Client: This site lays nonpolar and aromatic side chains along exposed helices, with charged groups among them. How does a binder cover the greasy parts while accommodating the charges? The target is a leucine-binding protein domain-containing protein from Microseira wollei, possibly just one domain of it.

Target sequence: MSIGKRDIEGLQLVIPWFPVNLDGQMISDYAREAKETWGGQINWVTASSYDATRAFLAAISQAEKTYRRVDRKSVLESLPKVVLEKEFTSGEKLEFQNGERQGGKPVFVEVVQKEKLPKILQCSFEVCFKPFEVKKPNTKH

Starting 88-residue minibinder: QRRRLRDFRRRGLRVFLRTAKKVAAKVPKKGGGKNRRIADLFLDMVRDFDDDFIDELFDEPDDDGDDAVELLLKAFSSVDRAHVFAPH

Folding the sequences together gives this model.
Amino acid sequence: MSIGKRDIEGLQLVIPWFPVNLDGQMISDYAREAKETWGGQINWVTASSYDATRAFLAAISQAEKTYRRVDRKSVLESLPKVVLEKEFTSGEKLEFQNGERQGGKPVFVEVVQKEKLPKILQCSFEVCFKPFEVKKPNTKH
Amino acid sequence: QRRRLRDFRRRGLRVFLRTAKKVAAKVPKKGGGKNRRIADLFLDMVRDFDDDFIDELFDEPDDDGDDAVELLLKAFSSVDRAHVFAPH
């Protein structure tokens, strides 16, 4: 009985990252290299981890320049000052305000069955997602 | 609720460390080796952070004088937005 799978089809979620845009194109080199470099198992958690790692490496470089020493304290002080353009991340510019990463576009995804049509899917076990666009009322309903 | 968030952060930190070690290991030596040296410094800073260390960090409150722990948590929390995104 697979009633449970049908019960969640069409469920819509808001997540901070998805590897494929609405046109079906990978959003970054990180996403494009998923199979070869990352084992094909990428999601917003691994993408956030990639971004944090790149920020950390940049903070080490900045700490060396600023403090002429690289240790945990100098790196901690350098980390919130890091700015990475999207070409060096999983797909979004990385910068901080008040110790928190700024920006980020929410991504809307919908649960679909793997056997359905869409070519632009990301699957985890038995649950697959496709991105969709939410139209925002701008001038009138 | 609080326990579910703590378990999520534990798993996220494990993913972060595995991802970080892969990224640092693949940094090329091009450009006179500066980027490779930066990656090696990073790997030295996180060398002792394995799954057992992460479990201990979340299961046993410990002294907060360890700059490595603070650095890891700060780096991960700087990009962790999962707990602020909720289904509509």

Consultant: Every structure and binding effect here is a computed prediction, not a measurement. Each trial alters the current lead, initially your starting design, and is compared with it.

Client: Which way does binding move with F to L at position 42?

Consultant: Upward: predicted binding improves, and this becomes the current lead. In the binder's second helix, leucine keeps phenylalanine's contacts with target F56, L57 and I60. Binder F16 now reaches F56 and binder M45 reaches I60, though binder A20 leaves target T53. The smaller side chain may let its neighbours settle closer.

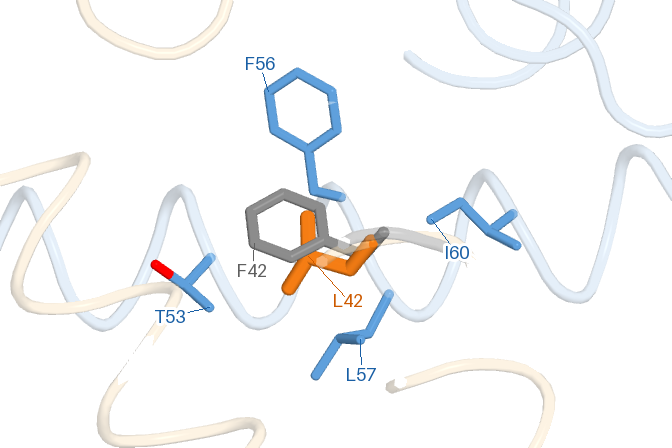
F to L at position 42 beside target T53, F56, L57 and I60, with the old side chain gray, the new one orange and target residues blue. Dashes in these pictures mark polar contacts in a single prediction; the text follows the consensus of the predictions, so the two can differ.

Client: Does R to K at position 37 make a weaker binder?

Consultant: Yes, much weaker in the prediction. Either residue on the second helix forms a salt bridge with target E64, although binder E70 loses touch with target L76. The contacts hardly explain so large a drop.

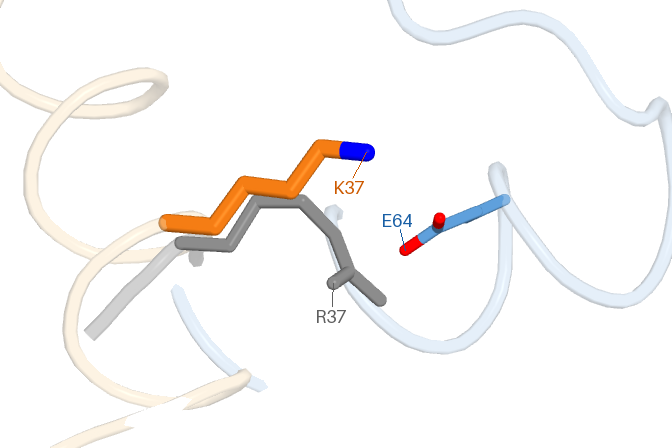
R to K at position 37, with target E64.

Client: Does R to E at position 81 cost us anything?

Consultant: Yes, a great deal of predicted binding. Arginine, in the binder's fifth helix, rests against target R101. An opposite charge might seem a better partner, but the glutamate variant has no reliable placement on the target.

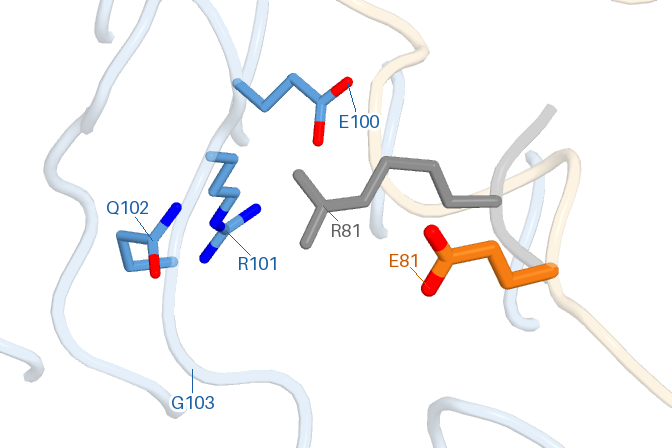
R to E at position 81, with target E100, R101, Q102 and G103.

Client: Will V to Y at position 23 let the binder engage more strongly?

Consultant: No, far less strongly, by prediction. This first-helix valine nestles against target W38, Y50 and T53. With tyrosine the binding arrangement becomes uncertain, perhaps because the ring is too large for that niche.

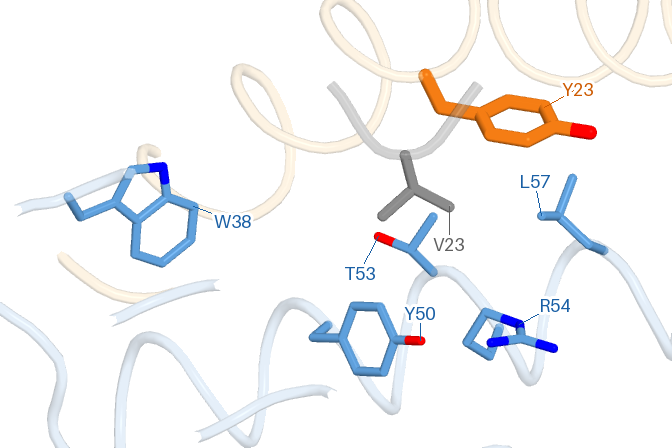
V to Y at position 23, with target W38, Y50, T53, R54 and L57.

Client: What's M to L at position 45 likely to do?

Consultant: Likely nothing to predicted binding, so methionine stays. Leucine on the second helix keeps target I60, D71, R72 and V75, drops V70 and makes a backbone hydrogen bond to R72. Binder S78 also gains one to the backbone of target G99. Either nonpolar chain seems to serve.

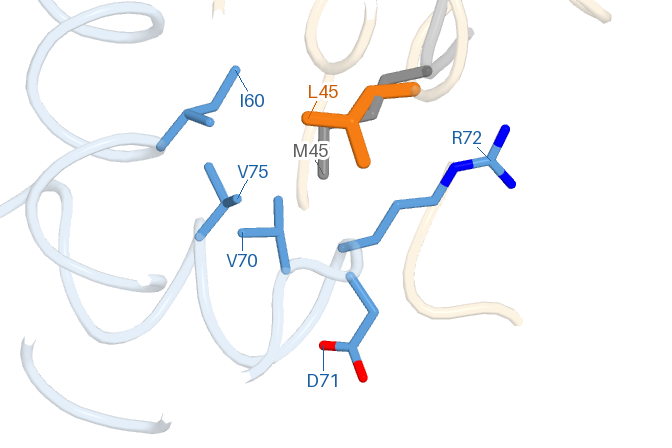
M to L at position 45, with target I60, V70, D71, R72 and V75.

Client: What's the likely effect of F to L at position 49?

Consultant: A large predicted loss in binding. This loop phenylalanine only grazes target R72, and leucine makes no lasting contact. Binder L71 also loses target R72, and binder R81 loses target R101. The ring may support the binder's own shape.

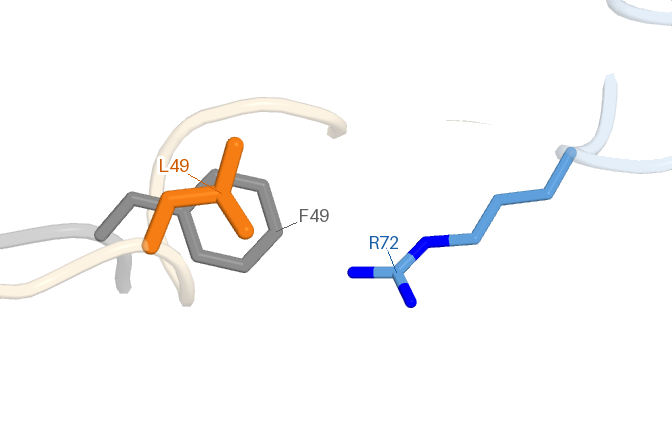
F to L at position 49, with target R72.

Client: In which direction does L to Q at position 42 take binding?

Consultant: Steeply downward in the prediction. Leucine covers target F56, L57 and I60, whereas the glutamine variant cannot be placed with confidence. Burying a polar amide against that greasy patch is probably costly.

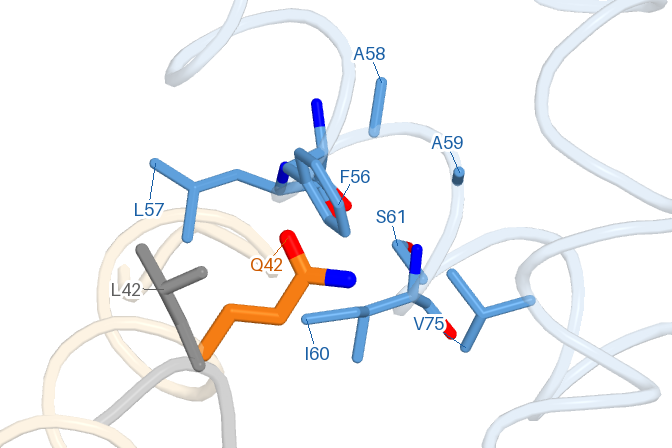
L to Q at position 42, overlaid on the earlier design's pose, with target F56, L57, A58, A59, I60, S61 and V75.

Client: Is the binder weaker with V to T at position 23?

Consultant: Yes, predicted to be far weaker, with no dependable binding arrangement. Threonine resembles valine in shape but would bring a hydroxyl to the niche of target W38, Y50 and T53. Taken with tyrosine, this suggests the spot needs something both compact and nonpolar.

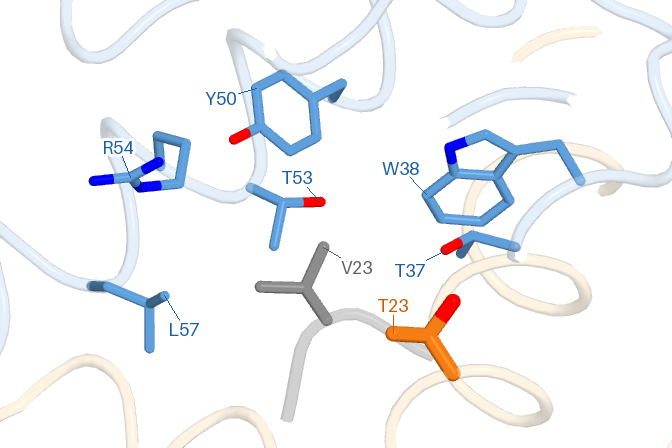
V to T at position 23, overlaid on the earlier design's pose, with target T37, W38, Y50, T53, R54 and L57.

Client: Is there a cost to D to R at position 66?

Consultant: Yes, predicted binding is lost. Neither loop residue holds the target steadily. Binder F76 gains target S48 and S49, but binder A68 and L71 lose target R72, among other shifts. A positive charge near that arginine may be unwelcome.

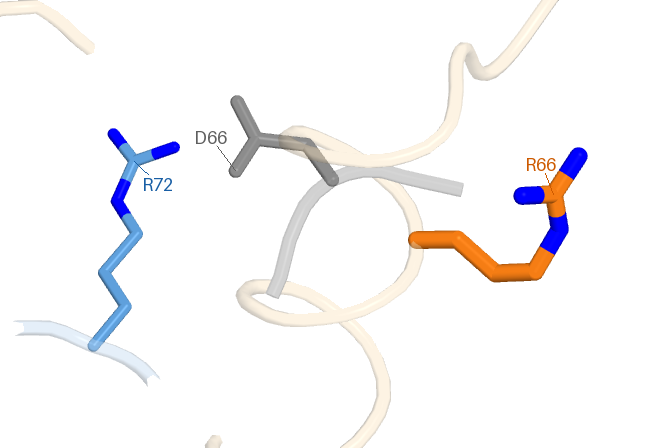
D to R at position 66, with target R72.

Client: Will M to L at position 45, together with A to I at position 75, strengthen engagement?

Consultant: Yes, the pair is predicted to engage more strongly and becomes the current lead. Binder L45 makes the same contacts as before, while isoleucine on the fourth helix replaces alanine against target F56. Some contacts go, including binder F8 with target W44. Since L45 alone is neutral, the gain probably depends on isoleucine covering the F56 ring more fully.

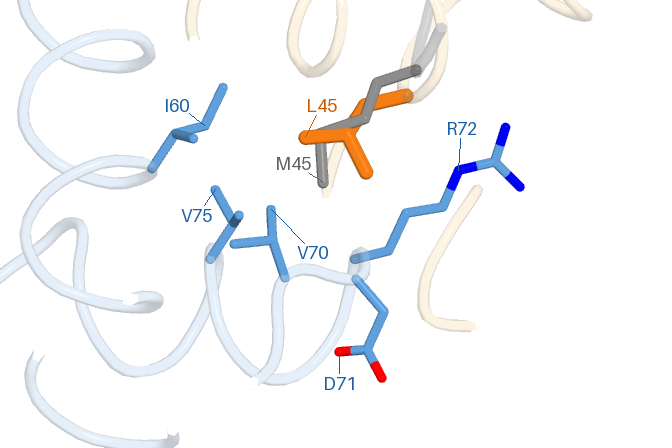
M to L at position 45, one of the paired changes, with target I60, V70, D71, R72 and V75.

Client: What's R to K at position 37 likely to do in this new background?

Consultant: Likely diminish binding sharply. The current lead has arginine paired with target E64, and this time the lysine variant has no trustworthy predicted placement. Charge alone seems insufficient; arginine's reach and broader hydrogen-bonding group may matter.

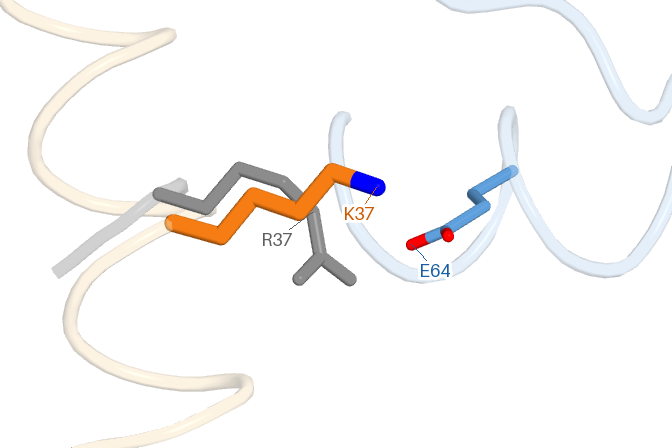
R to K at position 37 in the updated design, with target E64.

Client: What effect should we expect from L to A at position 42?

Consultant: An expected loss in binding. Alanine still touches target F56 but gives up leucine's contacts with L57 and I60. Neighbouring binder L45 trades target V75 for F56, and binder L71 loses F56. A methyl group apparently underfills the patch.

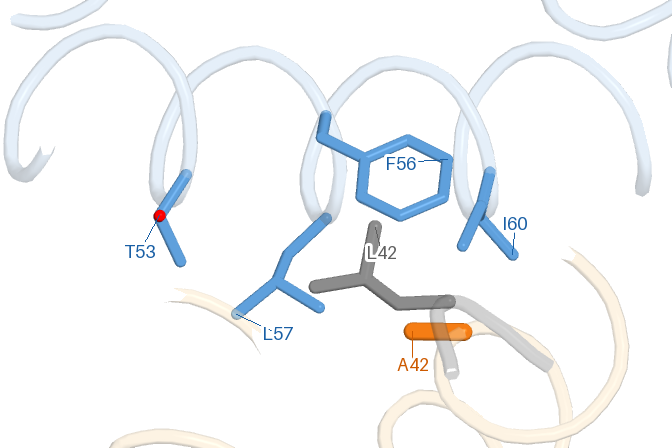
L to A at position 42, with target T53, F56, L57 and I60.

Client: Which way does L to F at position 42 send binding?

Consultant: Downward: predicted binding deteriorates greatly. Phenylalanine meets the same target F56, L57 and I60, but binder F16 loses F56 and binder L45 loses target V75, while binder A20 regains target T53. The ring plausibly crowds its neighbours.

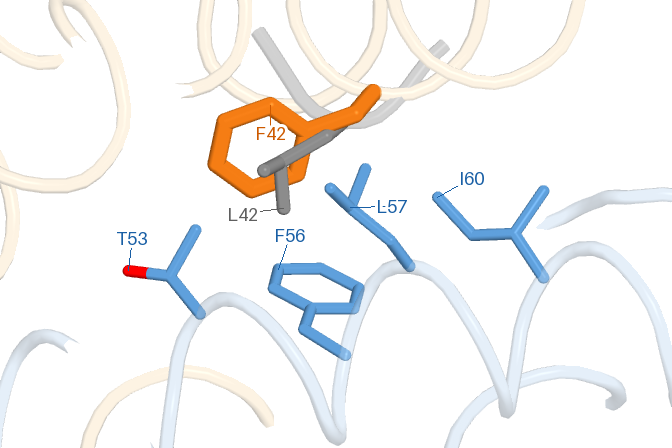
L to F at position 42, with target T53, F56, L57 and I60.

Client: Does T to L at position 19 weaken the binder?

Consultant: Yes, greatly, according to the prediction. This first-helix threonine lies against target S49 and Y50, and the leucine variant finds no convincing placement. The space may be too tight, or may suit a partly polar residue.

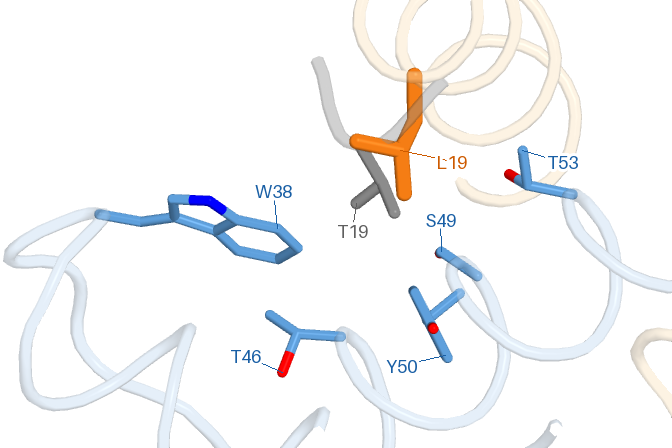
T to L at position 19, with target W38, T46, S49, Y50 and T53.

Client: Does A to M at position 86 cost any binding?

Consultant: No cost; predicted binding holds, and the current lead stands. Alanine, in the binder's tail, just brushes target L13, and methionine makes no persistent contact. The extra length seems to go unused.

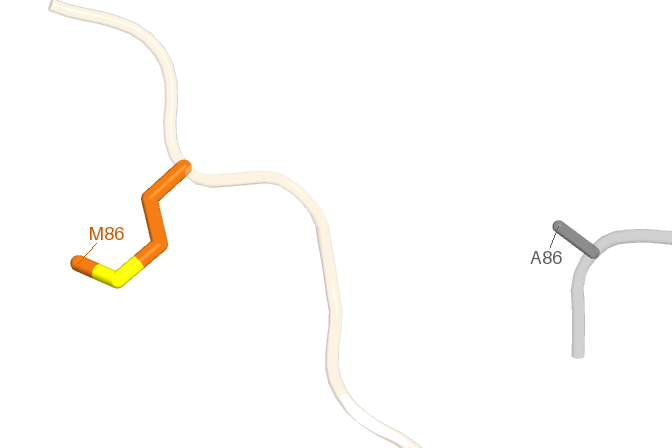
A to M at position 86, with the old binder overlaid on the new pose and no target residue close enough to draw.

Client: Will G to Q at position 12 give stronger engagement?

Consultant: Yes, stronger in the prediction, making this the current lead. Glycine scarcely meets target S49, and glutamine has no stable target partner. Further away, binder R81 gains target P16 and W44, and binder H83 hydrogen-bonds to the backbone of target R101. Replacing flexible glycine may steady the first helix, an indirect benefit.

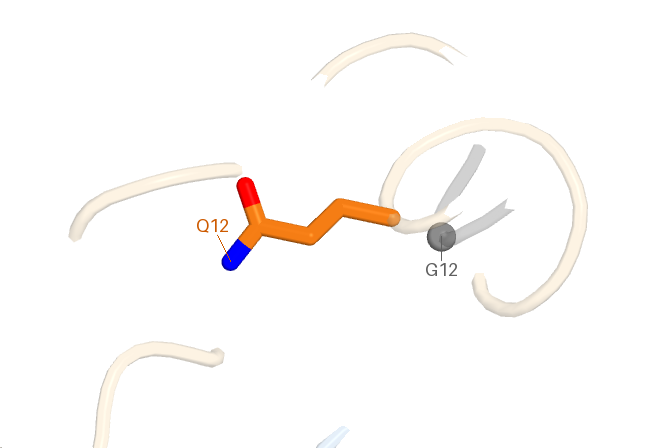
G to Q at position 12, with no target residue close enough to draw.

Client: What's L to V at position 71 likely to do?

Consultant: Likely diminish predicted binding severely. Leucine on the fourth helix spans target F56, R72 and L76; valine keeps only L76. The binder shifts, its L72 meeting target F56 while its L45 loses the backbone hydrogen bond to target R72. Valine is probably too short to bridge them.

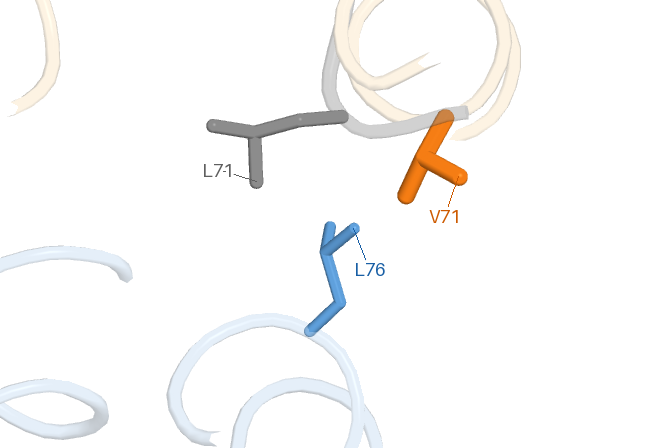
L to V at position 71, with the old binder overlaid on the new pose and target L76 drawn.

Client: Which design comes out best overall?

Consultant: The one carrying G to Q at position 12, F to L at position 42, M to L at position 45 and A to I at position 75. It is predicted to bind far better than the start, with a confidently modelled interface.

Final sequence: QRRRLRDFRRRQLRVFLRTAKKVAAKVPKKGGGKNRRIADLLLDLVRDFDDDFIDELFDEPDDDGDDAVELLLKIFSSVDRAHVFAPH

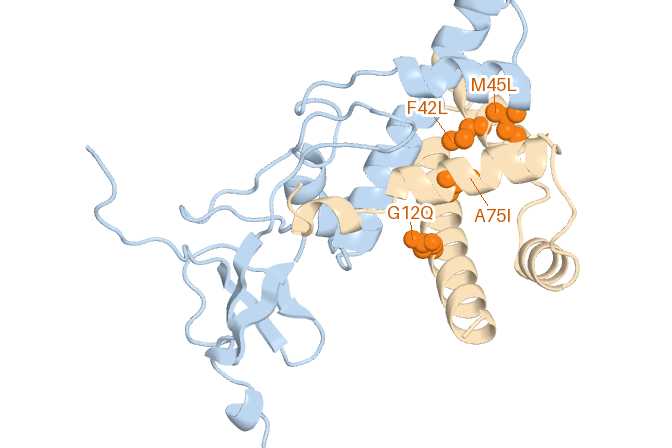
The whole final complex, with the target pale blue, the binder pale orange and side chains that differ from the start as orange spheres.

Client: So what does this target want from a binder?

Consultant: The predictions favor well-sized aliphatic side chains over target F56, L57, I60 and L76: leucine at binder positions 42 and 71, and isoleucine at 75 alongside leucine at 45. Against target W38, S49, Y50 and T53, they favor the binder's compact V23 and T19. They also favor binder R37 facing target E64, and binder R81 near target P16, W44 and E92. Off the main contact surface, binder Q12 and F49 appear to help indirectly.

On the binder, the predictions argue against aromatic, polar or tiny residues at 42, extra bulk at 19 or 23, a hydroxyl at 23, shortening at 71, lysine at 37, and charge reversal at 66 or 81.